Researcher: A tryptophan, with a phenylalanine nearby, marks the site on our target, phosphoglycolate phosphatase from Eubacteriales.

The target sequence is: MNDIKAVLFDLDGTLLDSMYVWQYVDEEFLCRRGITPPDDYGRQCSHRSFYETALYTIDLFNLPETPEQLMQEWTDLAIDEYRHNVKLKPFARETVELAIKNGYKTAVCTSQTPELYTPVLHHTGLWGMFETISSAAVFGKGKQYPDIYLDTAKTLGVPPENCIMLDDVSASLKAARQAGMMTIGIIEPLSSQSPEEMELYSDKLVKELDKNIFTF

The starting design, a 63-residue minibinder, is: MNFKFTKEDSIRFFLIAVLYGVIPEEEREKFGKMSTEELRELAIKKAKEQGREETLEAVKRLR

Backbone model:
């Protein structure tokens, strides 16, 4: 058992119940137009890029807009919803509080920009509970590489082997393990991760946060 | 909706998110008409104007 001294938290799909945002976007977009989509609309989009989804949607509903107009409206809806309405996952606040109570240093490792995560952390009440917030967007290298985890551990003054990374994305967990960290995988159905990879790259794998999250 | 972001989609989303806090709402409709490079140049300009050094470096580096 490693002597744990720090916990690094992902946001989307881990502490934040944010994976619904793109479902909200399509519902709101279509509602504005009085359209009720077929039951399989979401599944049909899952095989398409953002641009291809716009083309599919225009064709399916005979819309007069360009793909670029749809993509912009969807992006605006997503950003507004994320900044103003995203909530914590169940037990997320308690999990961060537990880490602090246990004497662990706390940090965030996120792919989101400060312009997105700052309002969210404020309105969810988590602002100020982390010693540092590392953004892959600002760092310049994605969470699928070990670099951001190594940098975060260095900033905390804690060896990577004494850190735990919590994340719902298998590539992030893999990279945190490559950096030498213990990992806790969070099963988030909407993130569409391979169950096999989540098992492979998690020292602990859970469906929900709870009071035993740091017990191995 | 469960579409897949390409690398360019992710870059554009990041750049638009950066601009969202500094560009008036009535001007945002033009983002969809701008190329990724045009969005990057605007984001660089705004990050410089706001003194956001870390954001500026991130925007320059994002590929």
């Amino acid at each position: 058992m490693n002597d744990i001294k720090a916990v690094l938290f992902d946001l989307d799909g881990t502490l934040l119940d944010s994976m619904y945002v793109w479902q909200y976007v399509d519902e709101e977009f279509l509602c504005r137009r009085g359209i009720t989509p077929p039951d399989d609309y979401g599944r049909q989009c899952s095989h398409r890029s953002f641009y291809e989804t716009a083309l599919y949607t225009i064709d399916l509903f005979n819309l007069p807009e360009t793909p670029e107009q749809l993509m912009q409206e969807w992006t605006d809806l997503a950003i507004d919803e994320y900044r103003h309405n995203v909530k914590l996952k169940p037990f997320a606040r308690e999990t961060v509080e537990l880490a602090i109570k246990n004497g662990y240093k706390t940090a965030v490792c996120t792919s989101q920009t400060p312009e997105l995560y700052t309002p969210v952390l404020h309105h969810t009440g988590l602002w100020g509970m982390f010693e540092t917030i590392s953004s892959a967007a600002v760092f310049g290298k994605g969470k699928q590489y070990p670099d951001i985890y190594l940098d975060t551990a260095k900033t905390l003054g804690v060896p990577p082997e004494n850190c735990i990374m919590l994340d719902d994305v298998s590539a992030s967990l893999k990279a945190a393990r490559q950096a030498g960290m213990m990992t806790i995988g969070i099963i988030e159905p909407l993130s569409s991760q391979s169950p096999e990879e989540m098992e492979l790259y998690s020292d602990k794998l859970v469906k929900e946060l709870d009071k035993n999250i740091f017990t191995f | 909706m469960n579409f897949k972001f390409t690398k360019e989609d992710s870059i554009r989303f990041f750049l638009i998110a950066v601009l969202y806090g500094v560009i008036p709402e009535e001007e945002r409709e033009k983002f969809g008409k701008m190329s990724t490079e045009e969005l990057r140049e605007l984001a660089i300009k705004k990050a410089k104007e706001q003194g956001r050094e870390e954001t500026l470096e991130a925007v320059k580096r994002l590929r």

How do they meet?

Modeller: Every structure here is predicted, and every effect reflects a computed assessment of the interface, with nothing measured. That tryptophan is target Trp22. Met1, Phe3 and Phe5 in the binder's opening loop gather around it, as does Phe13 from the first helix. Phe3 and Phe5 also lie against target Phe50. The first helix runs on past target Thr75 and Ile79, while the fourth reaches target Val138.

Researcher: The first round swaps Ala17→Thr in the binder's first helix. What happens?

Modeller: It ranks higher and becomes the incumbent, the design on which the next swap is made. Both alanine and threonine rest against target Leu116. Threonine adds a methyl and a hydroxyl, which may suit a patch that mixes hydrophobic side chains with polar ones such as target Thr113.

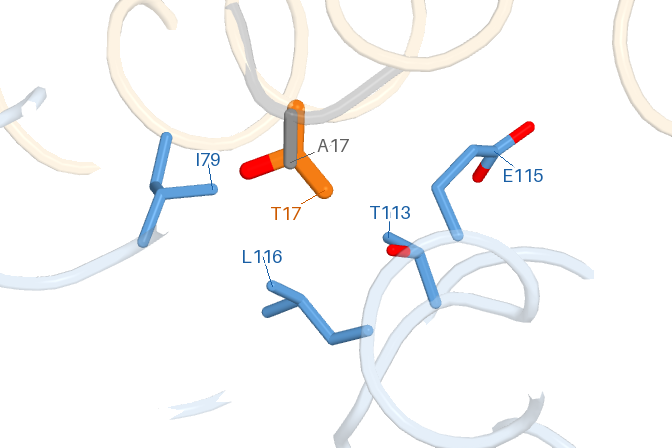
Ala17→Thr near target Ile79, Thr113, Glu115 and Leu116, with the old side chain gray, the new one orange and target residues blue. Only one of the repeated predictions is pictured each time, with dashes for its possible hydrogen bonds; the description keeps to bonds found in a majority of the models.

Researcher: What about Asp9→Glu, in the same helix?

Modeller: The predicted effect is positive, so Glu9 joins Thr17 in the incumbent. Aspartate lies against target Phe50. Glutamate keeps that contact and adds hydrogen bonds to the backbone of target Phe50 and Tyr51. The extra methylene probably brings the carboxylate within reach, outweighing the loss of binder Lys4's backbone hydrogen bond with Phe50.

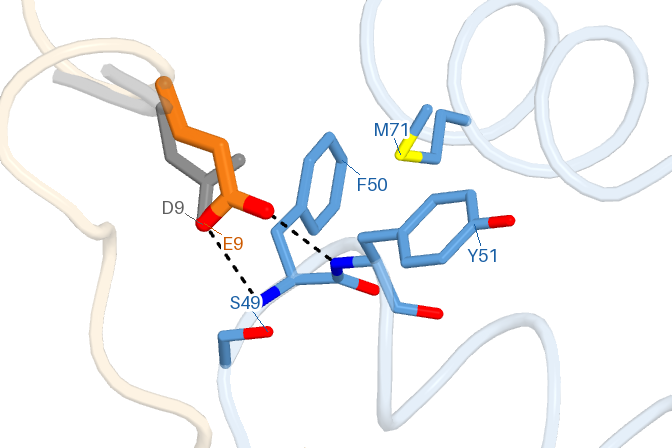
Asp9→Glu with target Ser49, Phe50, Tyr51 and Met71.

Researcher: And Phe31→Leu, in the second helix?

Modeller: It ranks about level with the incumbent and is not kept. The phenylalanine only grazes target Gln72, and leucine makes no consistent contact with the target, so there seems little to lose.

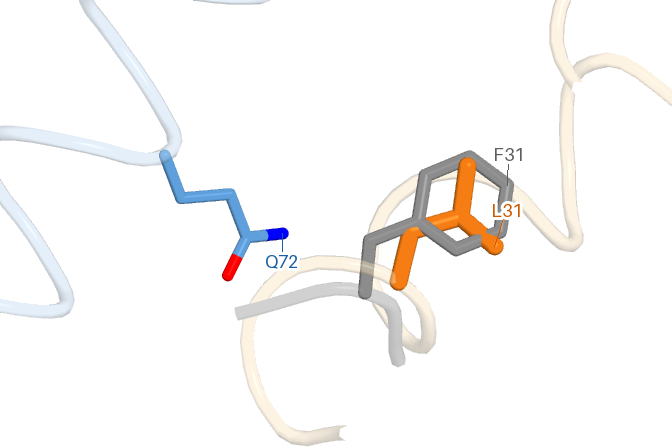
Phe31→Leu beside target Gln72.

Researcher: How does Met1→Trp fare at the tip of the opening loop?

Modeller: The predicted effect is neutral, and Met1 stays. Methionine nestles among target Trp22, Val25, Asp26 and Trp74, and its backbone hydrogen-bonds to Asp26. Tryptophan also reaches target Tyr41, Cys45 and Thr53, and binder Lys4 regains its bond with Phe50. However, the Asp26 bond goes, as does a hydrogen bond the incumbent makes from binder Thr17 to target Thr113. The gains and losses may cancel.

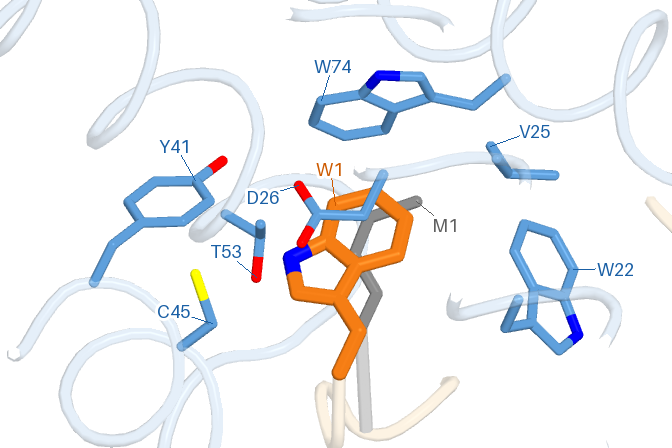
Met1→Trp among target Trp22, Val25, Asp26, Tyr41, Cys45, Thr53 and Trp74.

Researcher: Lys4→Asp reverses a charge in that loop. What follows?

Modeller: It is expected neither to help nor to hurt, so the incumbent stands. Either residue pairs its backbone with that of target Arg48, a hydrogen bond that needs no particular side chain, which may explain the tolerance. Elsewhere, binder Met1 picks up target Cys45 and binder Thr17 loses its bond to Thr113.

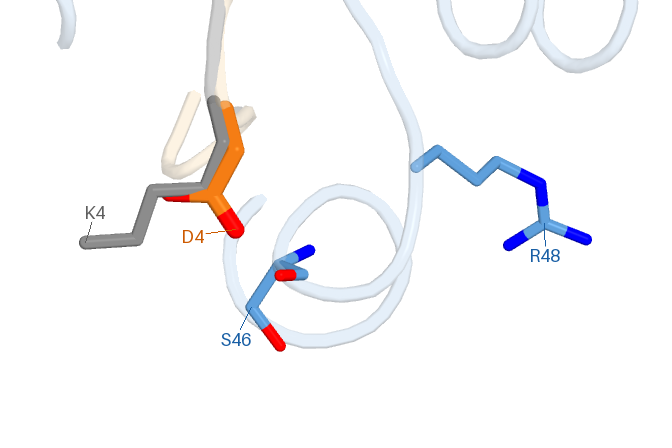
Lys4→Asp alongside target Ser46 and Arg48.

Researcher: What does Phe14→Met do in the first helix?

Modeller: The ranking hardly moves, and Phe14 remains. Its ring sits against target Thr113 and Ala137, which methionine merely brushes. Binder Arg61 also loses its hydrogen bond to the backbone of target Val138. Close packing at this spot appears to be dispensable.

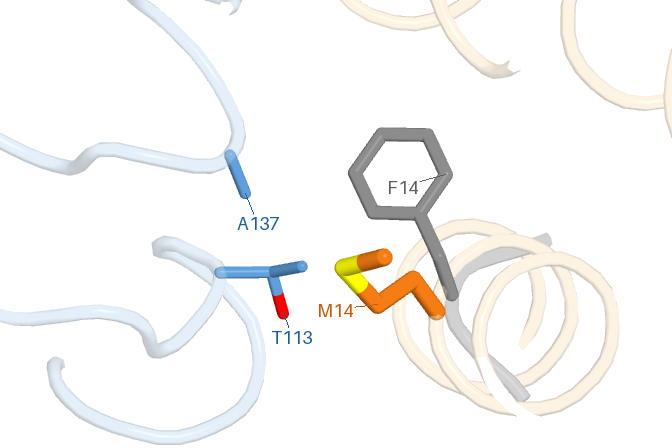
Phe14→Met next to target Thr113 and Ala137.

Researcher: Further along that helix, how about Tyr20→Gly?

Modeller: It ranks far lower, and the incumbent keeps Tyr20. Tyrosine covers target Ile79 and hydrogen-bonds to target Asp76, whereas glycine offers only a backbone hydrogen bond to target Arg83. A ring tipped with a hydroxyl suits a hydrophobic patch beside an acid, so losing it is a likely cause. Glycine may also loosen the helix.

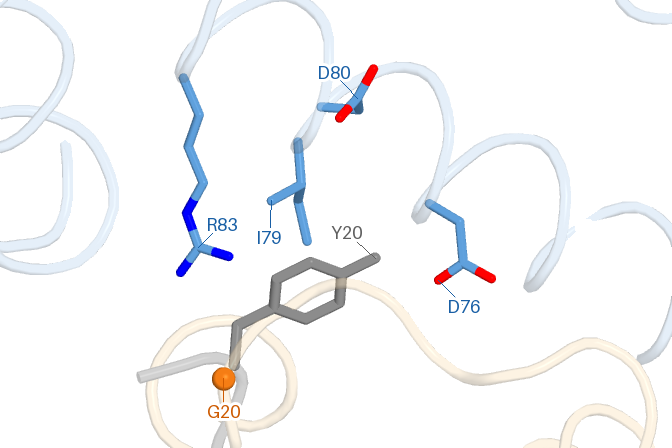
Tyr20→Gly facing target Asp76, Ile79, Asp80 and Arg83.

Researcher: Back in the opening loop, what comes of Asn2→Tyr?

Modeller: No real change is predicted, and the swap is set aside. Asparagine touches target Ser46 and hydrogen-bonds to the backbone of target Gly42. Tyrosine leans on both without that bond, while binder Met1 gains contact with target Cys45 and Thr53. It looks like an even trade.

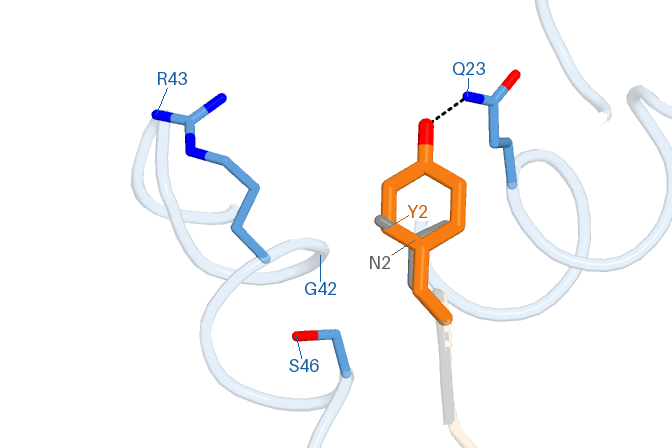
Asn2→Tyr with target Gln23, Gly42, Arg43 and Ser46.

Researcher: And Phe5→Asp, in the same loop?

Modeller: The predicted effect is strongly negative, so Phe5 stays. Its ring lies against target Trp22 and Phe50. With aspartate, the prediction gives no reliable placement, so there are no new contacts to interpret. Plausibly, a small charged group is a poor partner for those aromatic faces.

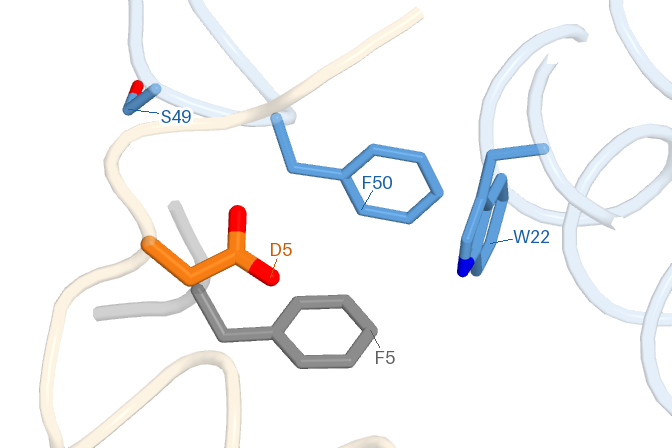
Phe5→Asp near target Trp22, Ser49 and Phe50.

Researcher: What if the swap there is Phe5→Ile?

Modeller: That is expected to hurt badly too, and it is dropped. Isoleucine has no lasting contact with the target, and binder Phe13 comes away from target Trp22. Binder Asn2 and Lys4 gain backbone hydrogen bonds with target Ser46 and Phe50, and Lys4 meets target His47, but these do not compensate. Hydrophobicity alone seems insufficient: the position probably needs the reach and flat face of a ring.

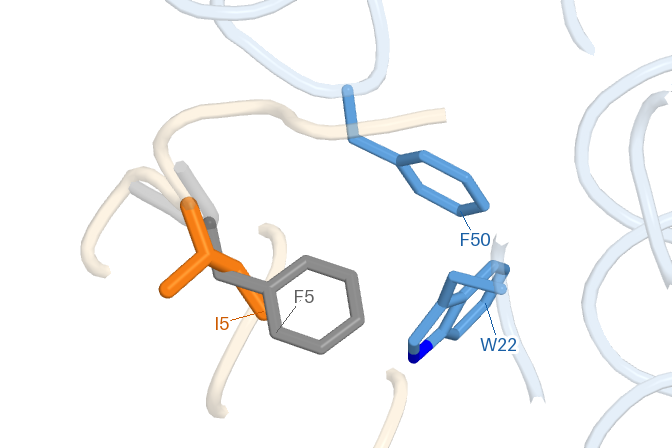
Phe5→Ile with target Trp22 and Phe50.

Researcher: How does the round with Asn2→Thr turn out?

Modeller: It ranks about the same, leaving the incumbent unchanged. Threonine still touches target Ser46, and a backbone hydrogen bond with that serine replaces asparagine's bond to Gly42. The loop apparently has alternative ways to hold this edge of the site.

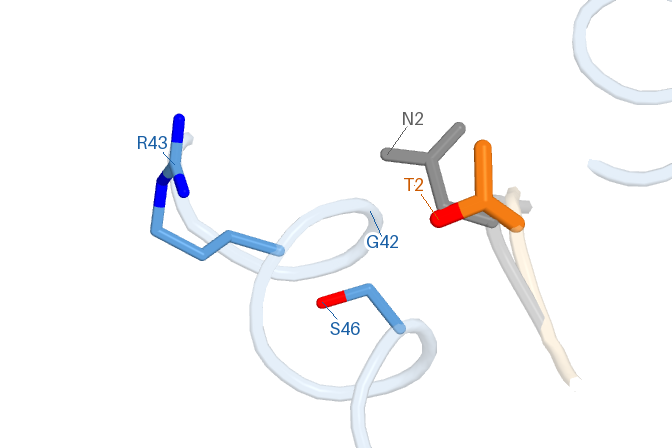
Asn2→Thr beside target Gly42, Arg43 and Ser46.

Researcher: And Asn2→Gly, which removes the side chain?

Modeller: Again the predicted effect is neutral, and Asn2 is retained. Glycine only skims target Gly42, Cys45 and Ser46. The hydrogen bond to Gly42 is gone, along with binder Thr17's to Thr113. With tyrosine, threonine and glycine all tolerated, this side chain probably contributes little.

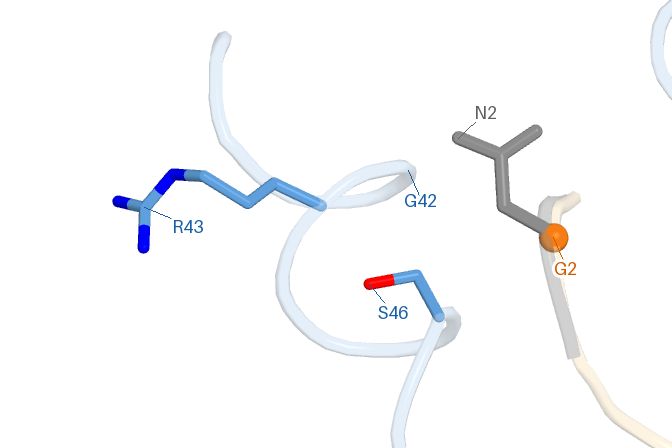
Asn2→Gly near target Gly42, Arg43 and Ser46.

Researcher: This round combines Ser10→Ala/Phe31→Leu/Ala47→Leu, in the first, second and third helices respectively. What is the result?

Modeller: The combination ranks higher, and all three swaps enter the incumbent. Positions 10 and 31 have no stable target contact afterwards, and Leu47 just reaches target Glu115, where alanine had no regular partner. The fourth helix changes its contacts: binder Glu54 settles against target Val138 as binder Ala58 leaves it, and binder Thr55 meets target Thr113 and Glu115. Thr17 loses its bond to Thr113.

Altered packing within the binder may seat that helix better, but no single swap can take the credit. Phe31→Leu was neutral alone, and the others are not tested separately.

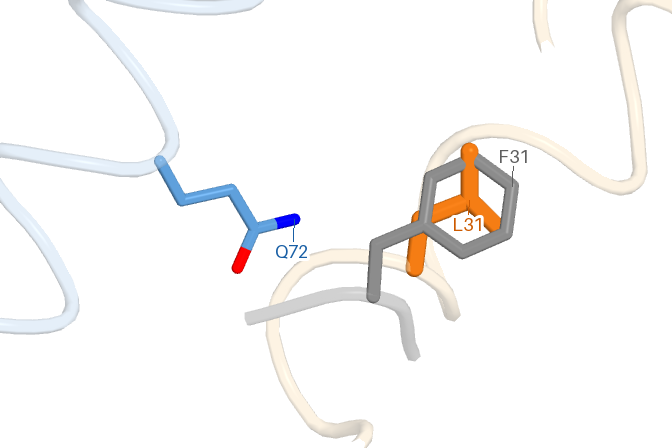
Phe31→Leu, one of the combined swaps, beside target Gln72.

Researcher: What does Phe3→Gln do in the opening loop?

Modeller: It ranks far lower and is not carried forward. Glutamine touches target Trp22 and Phe50 as phenylalanine does, but binder Met1 loses its hold on target Val25 and Asp26, including the hydrogen bond. Regaining the binder's Lys4 bond with Phe50 and Ala58 contact with Val138 does not make up for it. A polar amide probably fits the aromatic cluster poorly and lets the loop's tip shift.

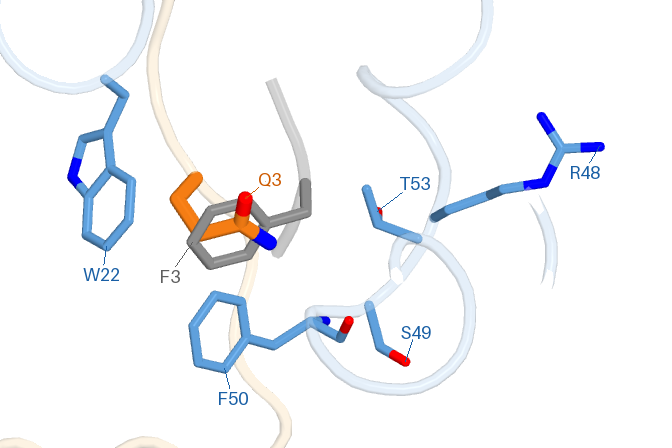
Phe3→Gln, with the old binder overlaid on the new pose, among target Trp22, Arg48, Ser49, Phe50 and Thr53.

Researcher: And Phe3→Pro?

Modeller: It is expected to hurt, though less than glutamine, so Phe3 stays. Proline also contacts target Trp22 and Phe50, and binder Ala58 again meets Val138. However, binder Met1 leaves target Val25, and binder Asn2 loses both packing and its hydrogen bond at target Gly42. Proline's nonpolar ring may suit the cluster better than an amide, yet both swaps suggest that phenylalanine helps position its neighbours.

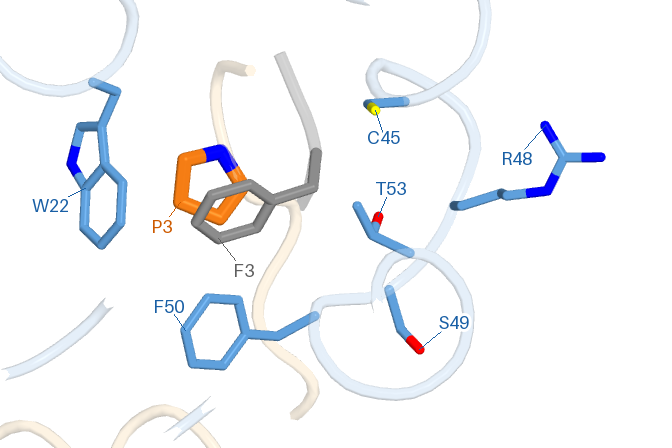
Phe3→Pro among target Trp22, Cys45, Arg48, Ser49, Phe50 and Thr53.

Researcher: Which design comes out best overall?

Modeller: The one carrying Asp9→Glu/Ser10→Ala/Ala17→Thr/Phe31→Leu/Ala47→Leu. It ranks far higher than the start, and its interface is predicted with confidence.

Its sequence is: MNFKFTKEEAIRFFLITVLYGVIPEEEREKLGKMSTEELRELAIKKLKEQGREETLEAVKRLR

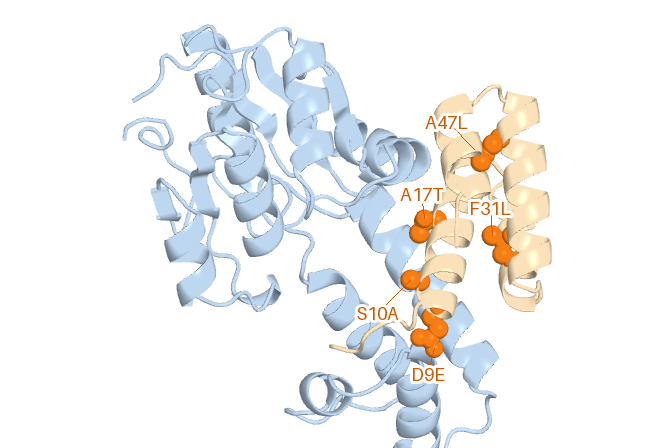
The whole final complex, with the target pale blue, the binder pale orange and side chains that differ from the start as orange spheres.

Researcher: So what does this target want from a binder?

Modeller: The predictions favor phenylalanine rings at binder positions 3 and 5 against target Trp22 and Phe50, and tyrosine at 20 spanning target Ile79 and Asp76. They prefer glutamate at 9, long enough to reach the backbone of target Phe50 and Tyr51, and threonine over alanine at 17, which ends up against target Ile79. Ala10, Leu31 and Leu47 are favored as a set, with the fourth helix meeting target Thr113, Glu115 and Val138.

Binder positions 1, 2, 4 and 14 accept the swaps tried without predicted gain, even where a larger residue touches more of the target. What the predictions advise against is giving up the rings at 3, 5 and 20, where even the nonpolar replacements tried are expected to weaken binding.